The target is a DUF2188 domain-containing protein from Caulobacter, and the binder is a nanobody.

Target sequence: MSDAAHCQRIEIAHVPDGWVVTEDGRLAGFFDSAETAYKRALAICGELFERGVPSRVYELPALA

Starting nanobody: QVQLQESGGGLVQAGGSLRLSCAASGSIRPPLLMDWDRQAPGKQRELVATIIVNGYTTYADSVKGRFTISRDNAKNTVYLQMNSLKPEDTAVYYCNAAEPIGRGGYKDYWGQGTQVTVSS

The two are predicted to dock like this:
């Protein structure tokens, strides 16, 4: 049963040399393409959904 | 091999401030992500603050507005500025760094921890 007060944040960030995926601030993967990073984020989202845990995927803005 | 050394812990009265440092040695480039965790006696280890190599930061709700994570890439060091400290902030604080090891891979390194004690 989901907790409406908290939704796990799955974040995708473009960084030097690749893409980082985090889950509630914890590193969950580092990839050489955006496609593999998005696939990882969606896989995490699917696992959380099967356990009844709400989540949301965010793509973080580039910081110049 | 990356080695992490935390410092800056100690005893402080409630309302006070401390600044933790975590120096990384053996790394040729900035880690993908560095974070601070803490663990109080009898409690689960919890994530306190994160900084990604692109500068994006994340904080646990319990410390938002009081703690600030920052990094000095020239020194390969991350800092945790802790203000308005409360007794419930008492814990061992651990530094973590994630180093890339190729396609889709990274390796975590952990420090040995530094004790922070906040007295009322």
């Amino acid at each position: 049963m989901s907790d409406a007060a908290h939704c796990q944040r799955i974040e995708i960030a473009h960084v030097p040399d690749g893409w980082v995926v985090t889950e509630d601030g914890r590193l969950a993967g580092f990839f050489d393409s955006a496609e593999t990073a998005y696939k990882r984020a969606l896989a995490i989202c699917g696992e959380l959904f099967e356990r009844g845990v709400p989540s949301r995927v965010y793509e973080l803005p580039a910081l110049a | 091999q990356v080695q992490l050394q935390e410092s800056g812990g100690g005893l402080v009265q409630a309302g006070g401030s401390l600044r933790l440092s975590c120096a990384a040695s053996g790394s040729i480039r900035p880690p993908l992500l560095m974070d601070w965790d803490r663990q109080a006696p009898g409690k689960q280890r919890e994530l306190v603050a994160t900084i990604i190599v692109n500068g994006y930061t994340t904080y646990a709700d319990s410390v938002k507005g009081r703690f600030t994570i920052s990094r000095d890439n020239a020194k390969n060091t991350v800092y945790l500025q802790m203000n308005s400290l409360k007794p419930e902030d008492t814990a061992v604080y651990y530094c973590n760094a994630a180093e890339p090891i190729g396609r889709g891979g990274y390796k975590d390194y952990w420090g040995q921890g530094t004790q922070v004690t906040v007295s009322s």

Every structure and outcome here is computed, not measured: the effect of each replacement is inferred from how a structure prediction model rates the interface. Residues are numbered straight along each chain.

## P31L and G105S

Would P31L and G105S together be a predicted gain or loss for binding to the target?

Prediction: A gain, and this mutant becomes the incumbent. Position 31 is in CDR1 and touches nothing steadily on the target, as Pro or as Leu. Position 105, in CDR3, only grazes the target's Phe30 before and after. The one new contact is elsewhere, where the binder's Thr58 now rests against the target's Gly25. The contacts don't show which replacement helps, or why.

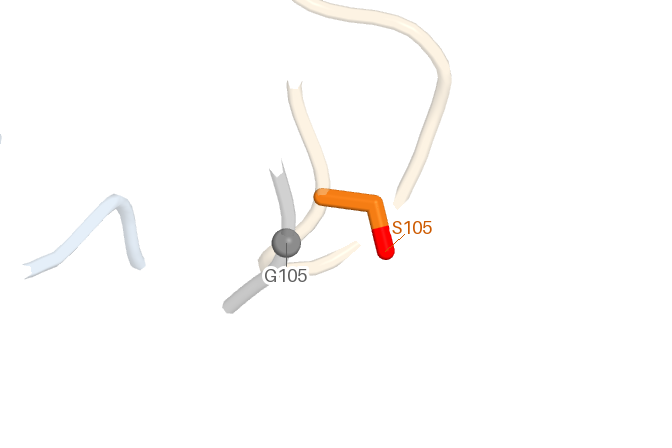
Close-up of G105S, with the old side chain in gray and the new one in orange; no target residue is close enough to be drawn. Each close-up shows one of several predicted models, with close polar atoms joined by dashes; a bond that most other predictions lack is treated as absent in the text.

## G104S

I'm deciding whether to order the G104S mutant of this binder. Is it predicted to bind the target better or worse than the incumbent?

Prediction: Better, so Ser104 is carried forward. Position 104 is in CDR3. As Gly it makes only slight contact with the target's Phe30 and Phe31; as Ser it sits firmly against Phe31. Asn54 in CDR2 loses its contact with the target's Leu63, but the model still favors the change. Probably the small Ser side chain gives the loop something to touch with, where Gly has none.

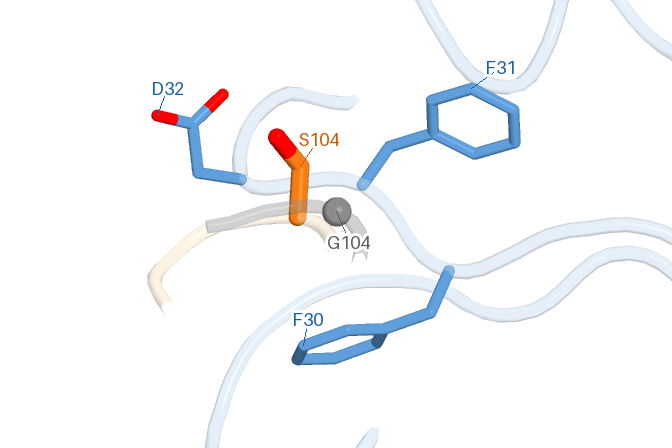
Close-up of G104S, with the target's Phe30, Phe31 and Asp32.

## T58L

Is the T58L mutant a stronger binder, as far as the model can tell?

Prediction: No, it's a weaker binder, and the incumbent stays. Thr58, in CDR2, rests against the target's Gly25. Leu58 has only faint contact with Gly25 and with Glu11. A likely reason is polarity: Leu is larger and greasy, and has nothing to offer a charged neighbor such as Glu11.

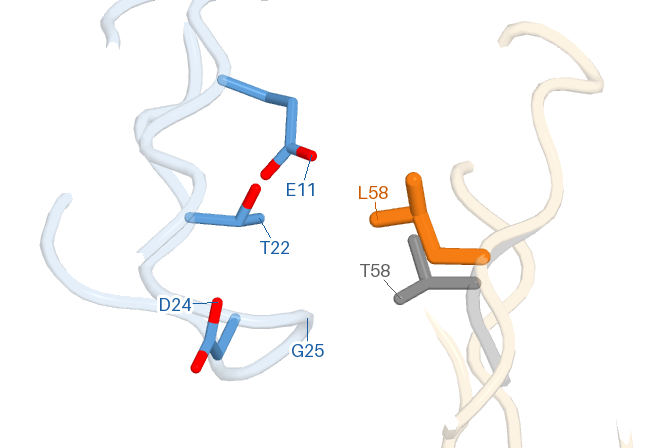
Close-up of T58L, with the target's Glu11, Thr22, Asp24 and Gly25.

## L32N and I52S

Classify the predicted effect of L32N plus I52S on interface affinity: enhancing, neutral, or detrimental?

Prediction: Detrimental, by a wide margin; the incumbent is unchanged. In the incumbent, Leu32 in CDR1 lies against the target's Val20 and Phe30, while Ile52 in CDR2 lightly touches a mostly greasy patch that includes Ala13, Val15 and Val20. With Asn and Ser there, the model can no longer place the binder with confidence. Swapping two greasy side chains for polar ones plausibly removes what holds this patch together, though the pair can't be separated.

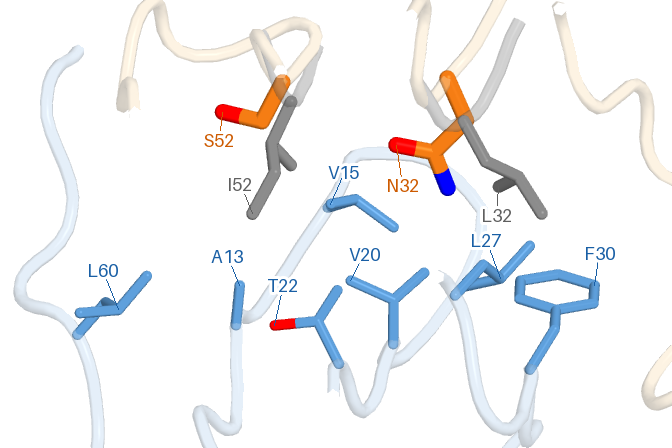
Close-up of L32N and I52S, the mutant laid onto the earlier design's pose, with the target's Ala13, Val15, Val20, Thr22, Leu27, Phe30 and Leu60.

## S104F

Would S104F be a predicted gain or loss for binding to the target?

Prediction: A loss, so Ser104 is kept. This CDR3 residue touches the target's Phe31 as Ser. Phe104 keeps that contact and adds one with Asp32, so a count of neighbors would point the wrong way. One possible reason is that a large, greasy ring is a poor companion for the charged Asp32.

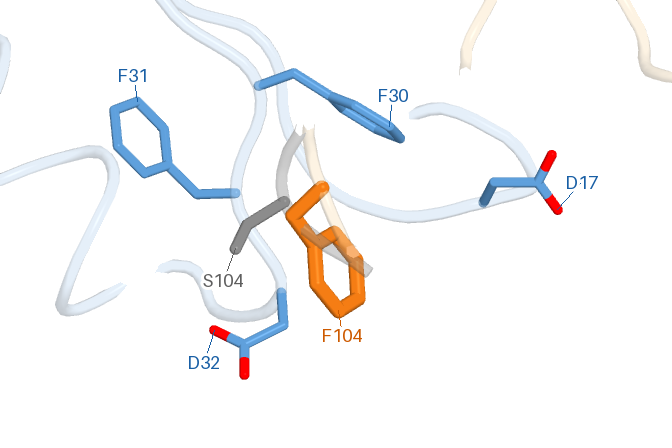
Close-up of S104F, with the target's Asp17, Phe30, Phe31 and Asp32.

## P30N and Y56I

I'm deciding whether to order the mutant carrying P30N and Y56I. Is it predicted to bind better or worse than the incumbent?

Prediction: Worse; the incumbent holds. Pro30, in CDR1, brushes the target's Asp17, and Asn30 loses even that. In CDR2, Tyr56 lies across the target's Leu60, Pro61 and Leu63, while Ile56 keeps only the two Leu residues. Nearby, the binder's Arg29 also gives up its salt bridge with Asp17. Ile is smaller than Tyr and has no ring, which may account for part of the drop, but the two replacements aren't tested apart.

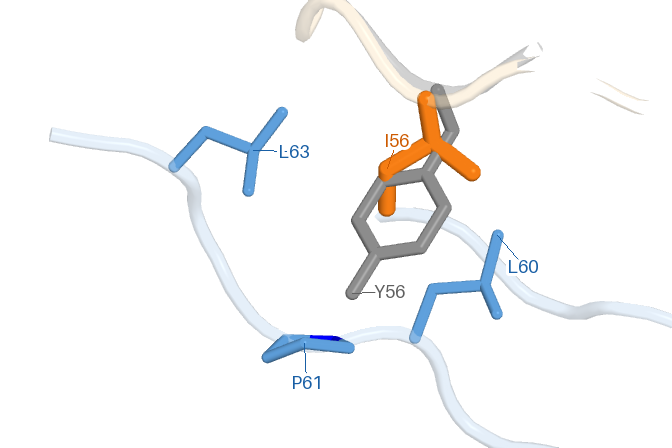
Close-up of Y56I, with the target's Leu60, Pro61 and Leu63.

## T58R

Is the T58R mutant predicted to be a stronger binder?

Prediction: No, it binds about as well, and the incumbent stays. Arg58 keeps the CDR2 contact with the target's Gly25 and adds a salt bridge with Glu11. It also comes close to the target's Arg9, which carries the same charge. Elsewhere, Asn54's side chain gains a hydrogen bond to the backbone of His14, while Thr50's loses its own to the backbone of Gly25. The attraction to Glu11 is probably offset by the repulsion from Arg9 and the lost bond.

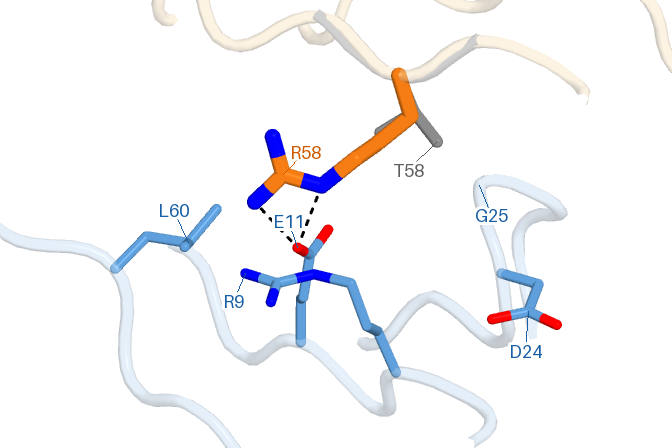
Close-up of T58R, with the target's Arg9, Glu11, Asp24, Gly25 and Leu60.

## P30R and Y106V

Classify the predicted effect of P30R plus Y106V on interface affinity: enhancing, neutral, or detrimental?

Prediction: Detrimental; the incumbent is kept. Tyr106, in CDR3, covers the target's Leu27, Gly29 and Phe30. Val106 reaches only Leu27 and Ala28. In CDR1, Arg30 loses Pro30's light touch on Asp17, and Arg29's salt bridge with Asp17 goes too. The binder's Leu32 and Ala98 gain contact with Leu27, but Leu33 loses it. The smaller Val, with no ring, likely covers less of this strand, though P30R may share the blame.

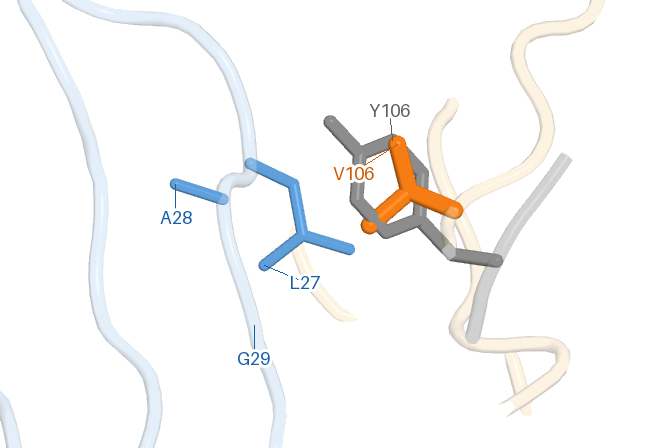
Close-up of Y106V, the old binder laid onto the new pose, with the target's Leu27, Ala28 and Gly29.

## S105G

Would S105G be a predicted gain or loss for binding to the target?

Prediction: Neither one, so Ser105 stays. Ser105 only grazes the target's Phe30. Gly105 forms a backbone-to-backbone hydrogen bond with it, and Arg103 forms another with Asp32. Tyr106's side chain also bonds to the backbone of Leu27. These look like improvements, yet the model gives them no credit, and the contacts don't say why.

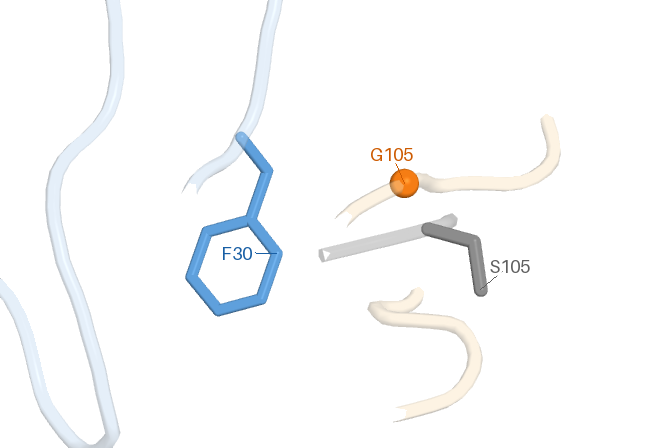
Close-up of S105G, with the target's Phe30.

## Y56W and R103Y

I'm deciding whether to order the mutant carrying Y56W and R103Y. Is it predicted to bind better or worse than the incumbent?

Prediction: Worse, and the incumbent stays. In CDR2, Trp56 keeps all of Tyr56's neighbors on the target: Leu60, Pro61 and Leu63. In CDR3, Tyr103 still touches Asp32, as Arg103 does. Thr58 loses its contact with Gly25. What the contacts understate is charge: Arg is positive and suits the negative Asp32, while Tyr is neutral. That may be the cost, but Y56W isn't cleared by this test.

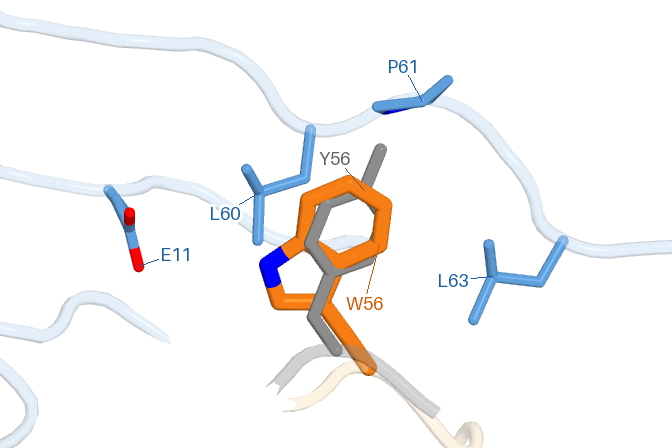
Close-up of Y56W, with the target's Glu11, Leu60, Pro61 and Leu63.

## P30S and D108E

Is the mutant with P30S and D108E predicted to be a stronger binder?

Prediction: Yes, stronger, and it takes over as the incumbent. Ser30 touches the target's Asp17 as lightly as Pro30 does, and position 108, late in CDR3, has no steady contact either way. The changes lie elsewhere. Asp61 gains a hydrogen bond to His6, Pro100 settles against Asp17, and Ser104's side chain bonds to the backbone of Asp32. Arg29 loses its salt bridge with Asp17, so that bridge doesn't seem essential. Neither replacement can be credited alone.

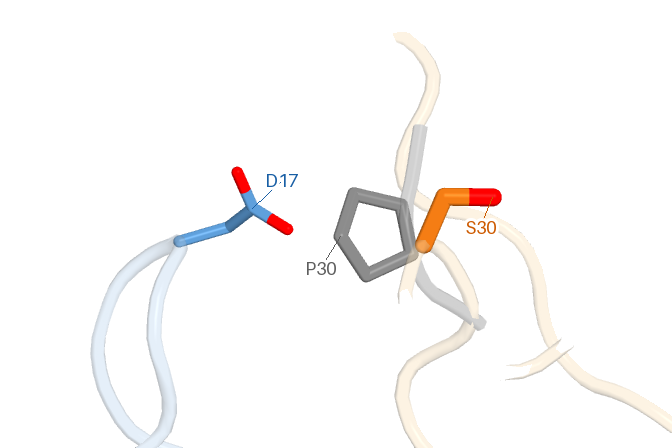
Close-up of P30S, with the target's Asp17.

## S30N and G55S

Classify the predicted effect of S30N plus G55S on interface affinity: enhancing, neutral, or detrimental?

Prediction: Detrimental, and strongly so; the incumbent is unchanged. Asn30 loses the light CDR1 contact with the target's Asp17. Ser55, in CDR2, brushes Leu63 just as Gly55 does. The larger shifts are in their neighbors: Thr50 and Thr58 both come away from Gly25, and Ile52 trades Ala13 for Leu63. CDR2 appears to settle differently on the target, but the contacts don't say which replacement moves it.

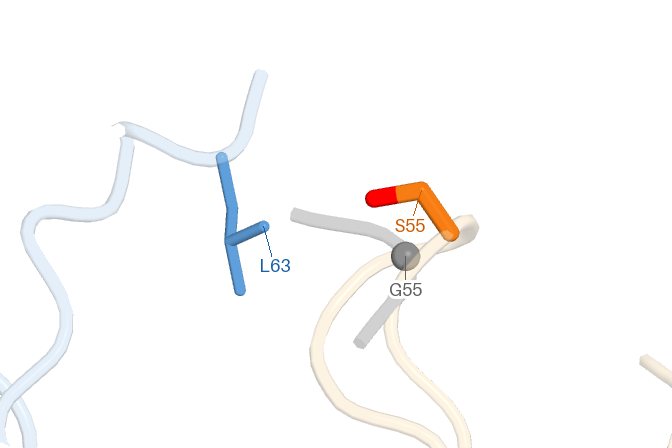
Close-up of G55S, with the target's Leu63.

## G102V

Would G102V be a predicted gain or loss for binding to the target?

Prediction: A loss; Gly102 is kept. In CDR3, Gly102 just reaches the target's Phe30, and Val102 has no steady contact. Its neighbors suffer as well, with Pro100 leaving Asp17 and Arg103 leaving Asp32. The likely reason is size: Val adds bulk where the loop has had none, and the residues around it seem to shift.

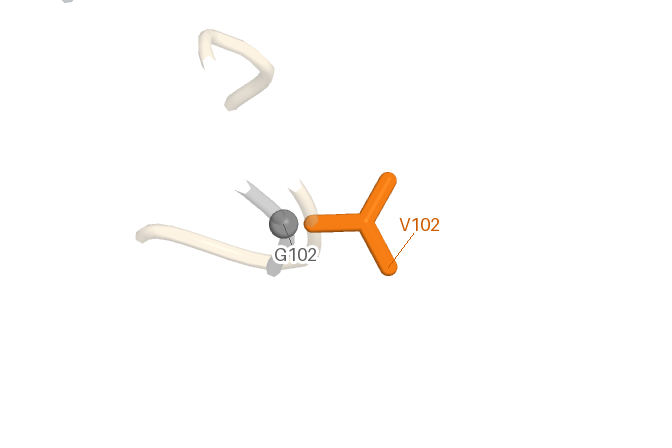
Close-up of G102V; no target residue is close enough to be drawn.

## S105T

I'm deciding whether to order the S105T mutant of this binder. Is it predicted to bind better or worse than the incumbent?

Prediction: Neither, it's about the same, and the incumbent stays. Thr105 grazes the target's Phe30 exactly as Ser105 does. The two side chains are both small and polar, so a similar result is unsurprising at a CDR3 position with so little contact.

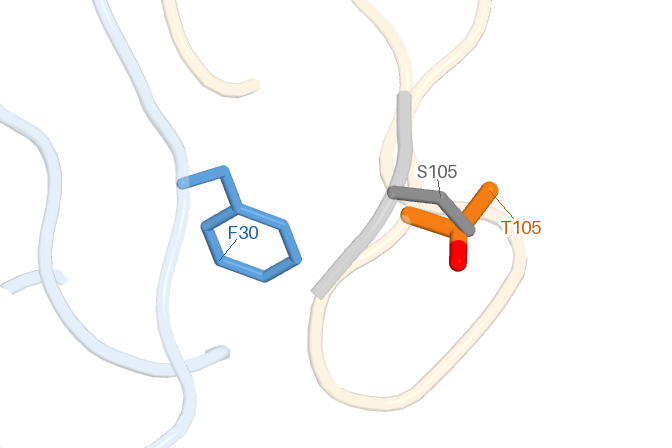
Close-up of S105T, with the target's Phe30.

## L32P and T50D

Is the mutant with L32P and T50D predicted to be a stronger binder?

Prediction: No, it's a far weaker binder, and the incumbent holds. Leu32, in CDR1, lies against the target's Val20 and Phe30. Thr50, in CDR2, rests on Gly25, and its side chain bonds to that residue's backbone. With both replaced, the model has no confident placement for the binder. Pro is smaller than Leu and may fill the greasy patch less well, but T50D adds a negative charge at the same time, so the cause stays open.

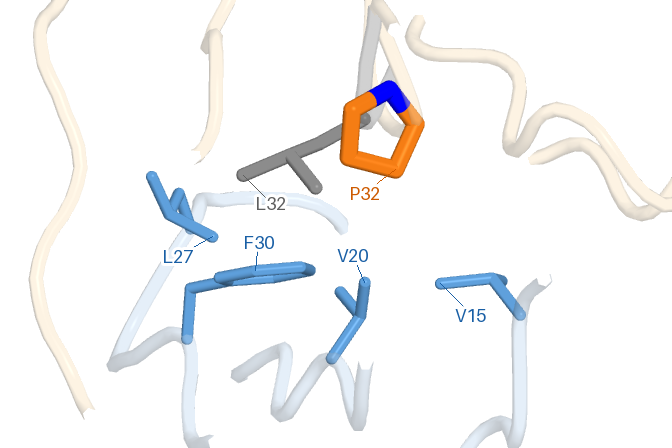
Close-up of L32P, with the target's Val15, Val20, Leu27 and Phe30.

## I52W and S105A

Classify the predicted effect of I52W plus S105A on interface affinity: enhancing, neutral, or detrimental?

Prediction: Detrimental, by a large margin; the incumbent is kept. Ile52, in CDR2, sits against the target's Ala13, while Ser105 barely meets Phe30. In the mutant, neither position has a pose the model trusts. Position 105 accepts Gly and Thr without a change in outcome, so suspicion falls on Trp52, which may be too bulky for the space Ile fills. Ala105 isn't tested alone, so this remains a guess.

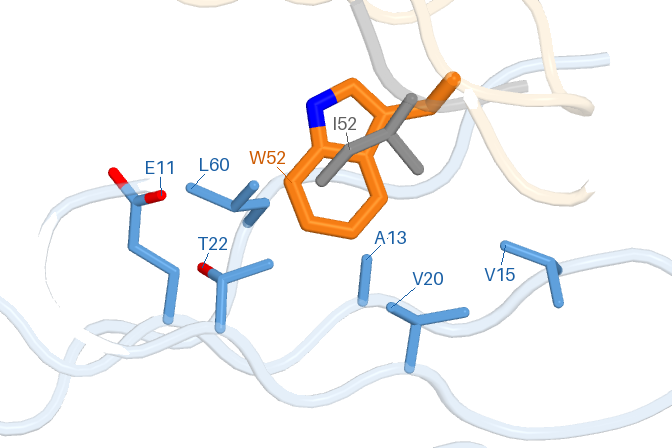
Close-up of I52W, with the target's Glu11, Ala13, Val15, Val20, Thr22 and Leu60.

## N54Y and S104D

Would N54Y and S104D together be a predicted gain or loss for binding to the target?

Prediction: A loss, and a large one; the incumbent stays. In CDR2, Tyr54 presses on the target's Val15, Pro16 and Leu63, where Asn54 has only light contacts. In CDR3, Asp104 touches Phe31 and keeps the side-chain bond to the backbone of Asp32, but puts a second negative charge beside Asp32. That repulsion is a plausible cause, though N54Y may contribute.

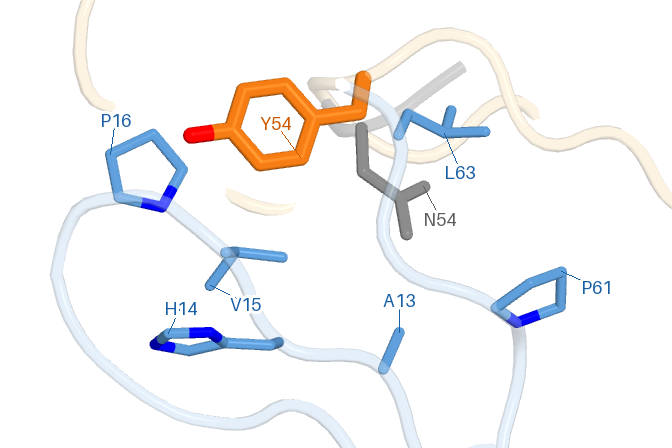
Close-up of N54Y, with the target's Ala13, His14, Val15, Pro16, Pro61 and Leu63.

## The final design

The best design is the incumbent that enters with P30S and D108E. It also carries P31L, G104S and G105S, and it is predicted to bind far better than the starting nanobody, with moderate confidence in the interface.

Final nanobody: QVQLQESGGGLVQAGGSLRLSCAASGSIRSLLLMDWDRQAPGKQRELVATIIVNGYTTYADSVKGRFTISRDNAKNTVYLQMNSLKPEDTAVYYCNAAEPIGRSSYKEYWGQGTQVTVSS

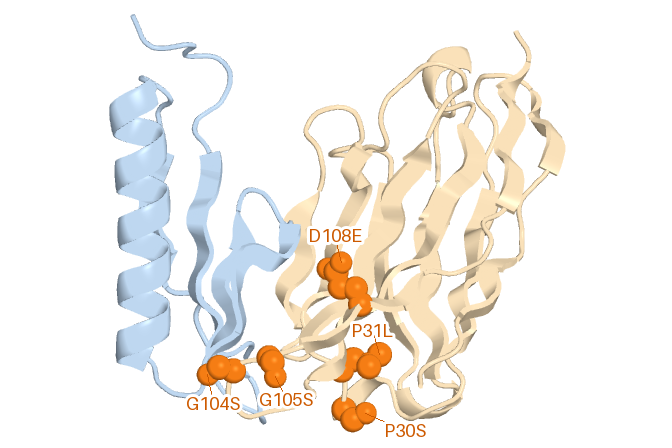
The whole final complex, with the target in pale blue, the binder in pale orange, and the side chains that differ from the start as orange spheres.

## What this target wants from a binder

The predictions favor a greasy core with well-placed charges around it. Leu32 meets the target's Val20 and Phe30, Leu33 meets Leu27, and Ile52 meets Ala13. Both mutants that replace Leu32, and both that replace Ile52, fare far worse, although each carries a second replacement. Keeping medium-sized greasy side chains there looks safest.

Tyr suits positions 56 and 106, where it covers Leu60 and the Leu27 to Phe30 strand. Smaller side chains do worse at both, again in paired tests. At 58, Thr works, Arg only matches it, and Leu is worse.

Charge should complement the target. In the final model, Asp35 and Asp37 pair with the target's Arg26, and Arg103 pairs with Asp32. Near Asp32, position 104 favors a small polar Ser: Gly and Phe are each worse when tested alone, and Asp is far worse alongside N54Y. Gly102 is best left without a side chain, at least not one like Val's.

Some positions matter less, or less clearly. Gly, Ser and Thr are interchangeable at 105. At 30, the mutants with Asn or Arg all lose ground and the one with Ser gains, but always with a partner. The gains that arrive with P31L and D108E have no direct contact to explain them, so they are better treated as observations than as rules.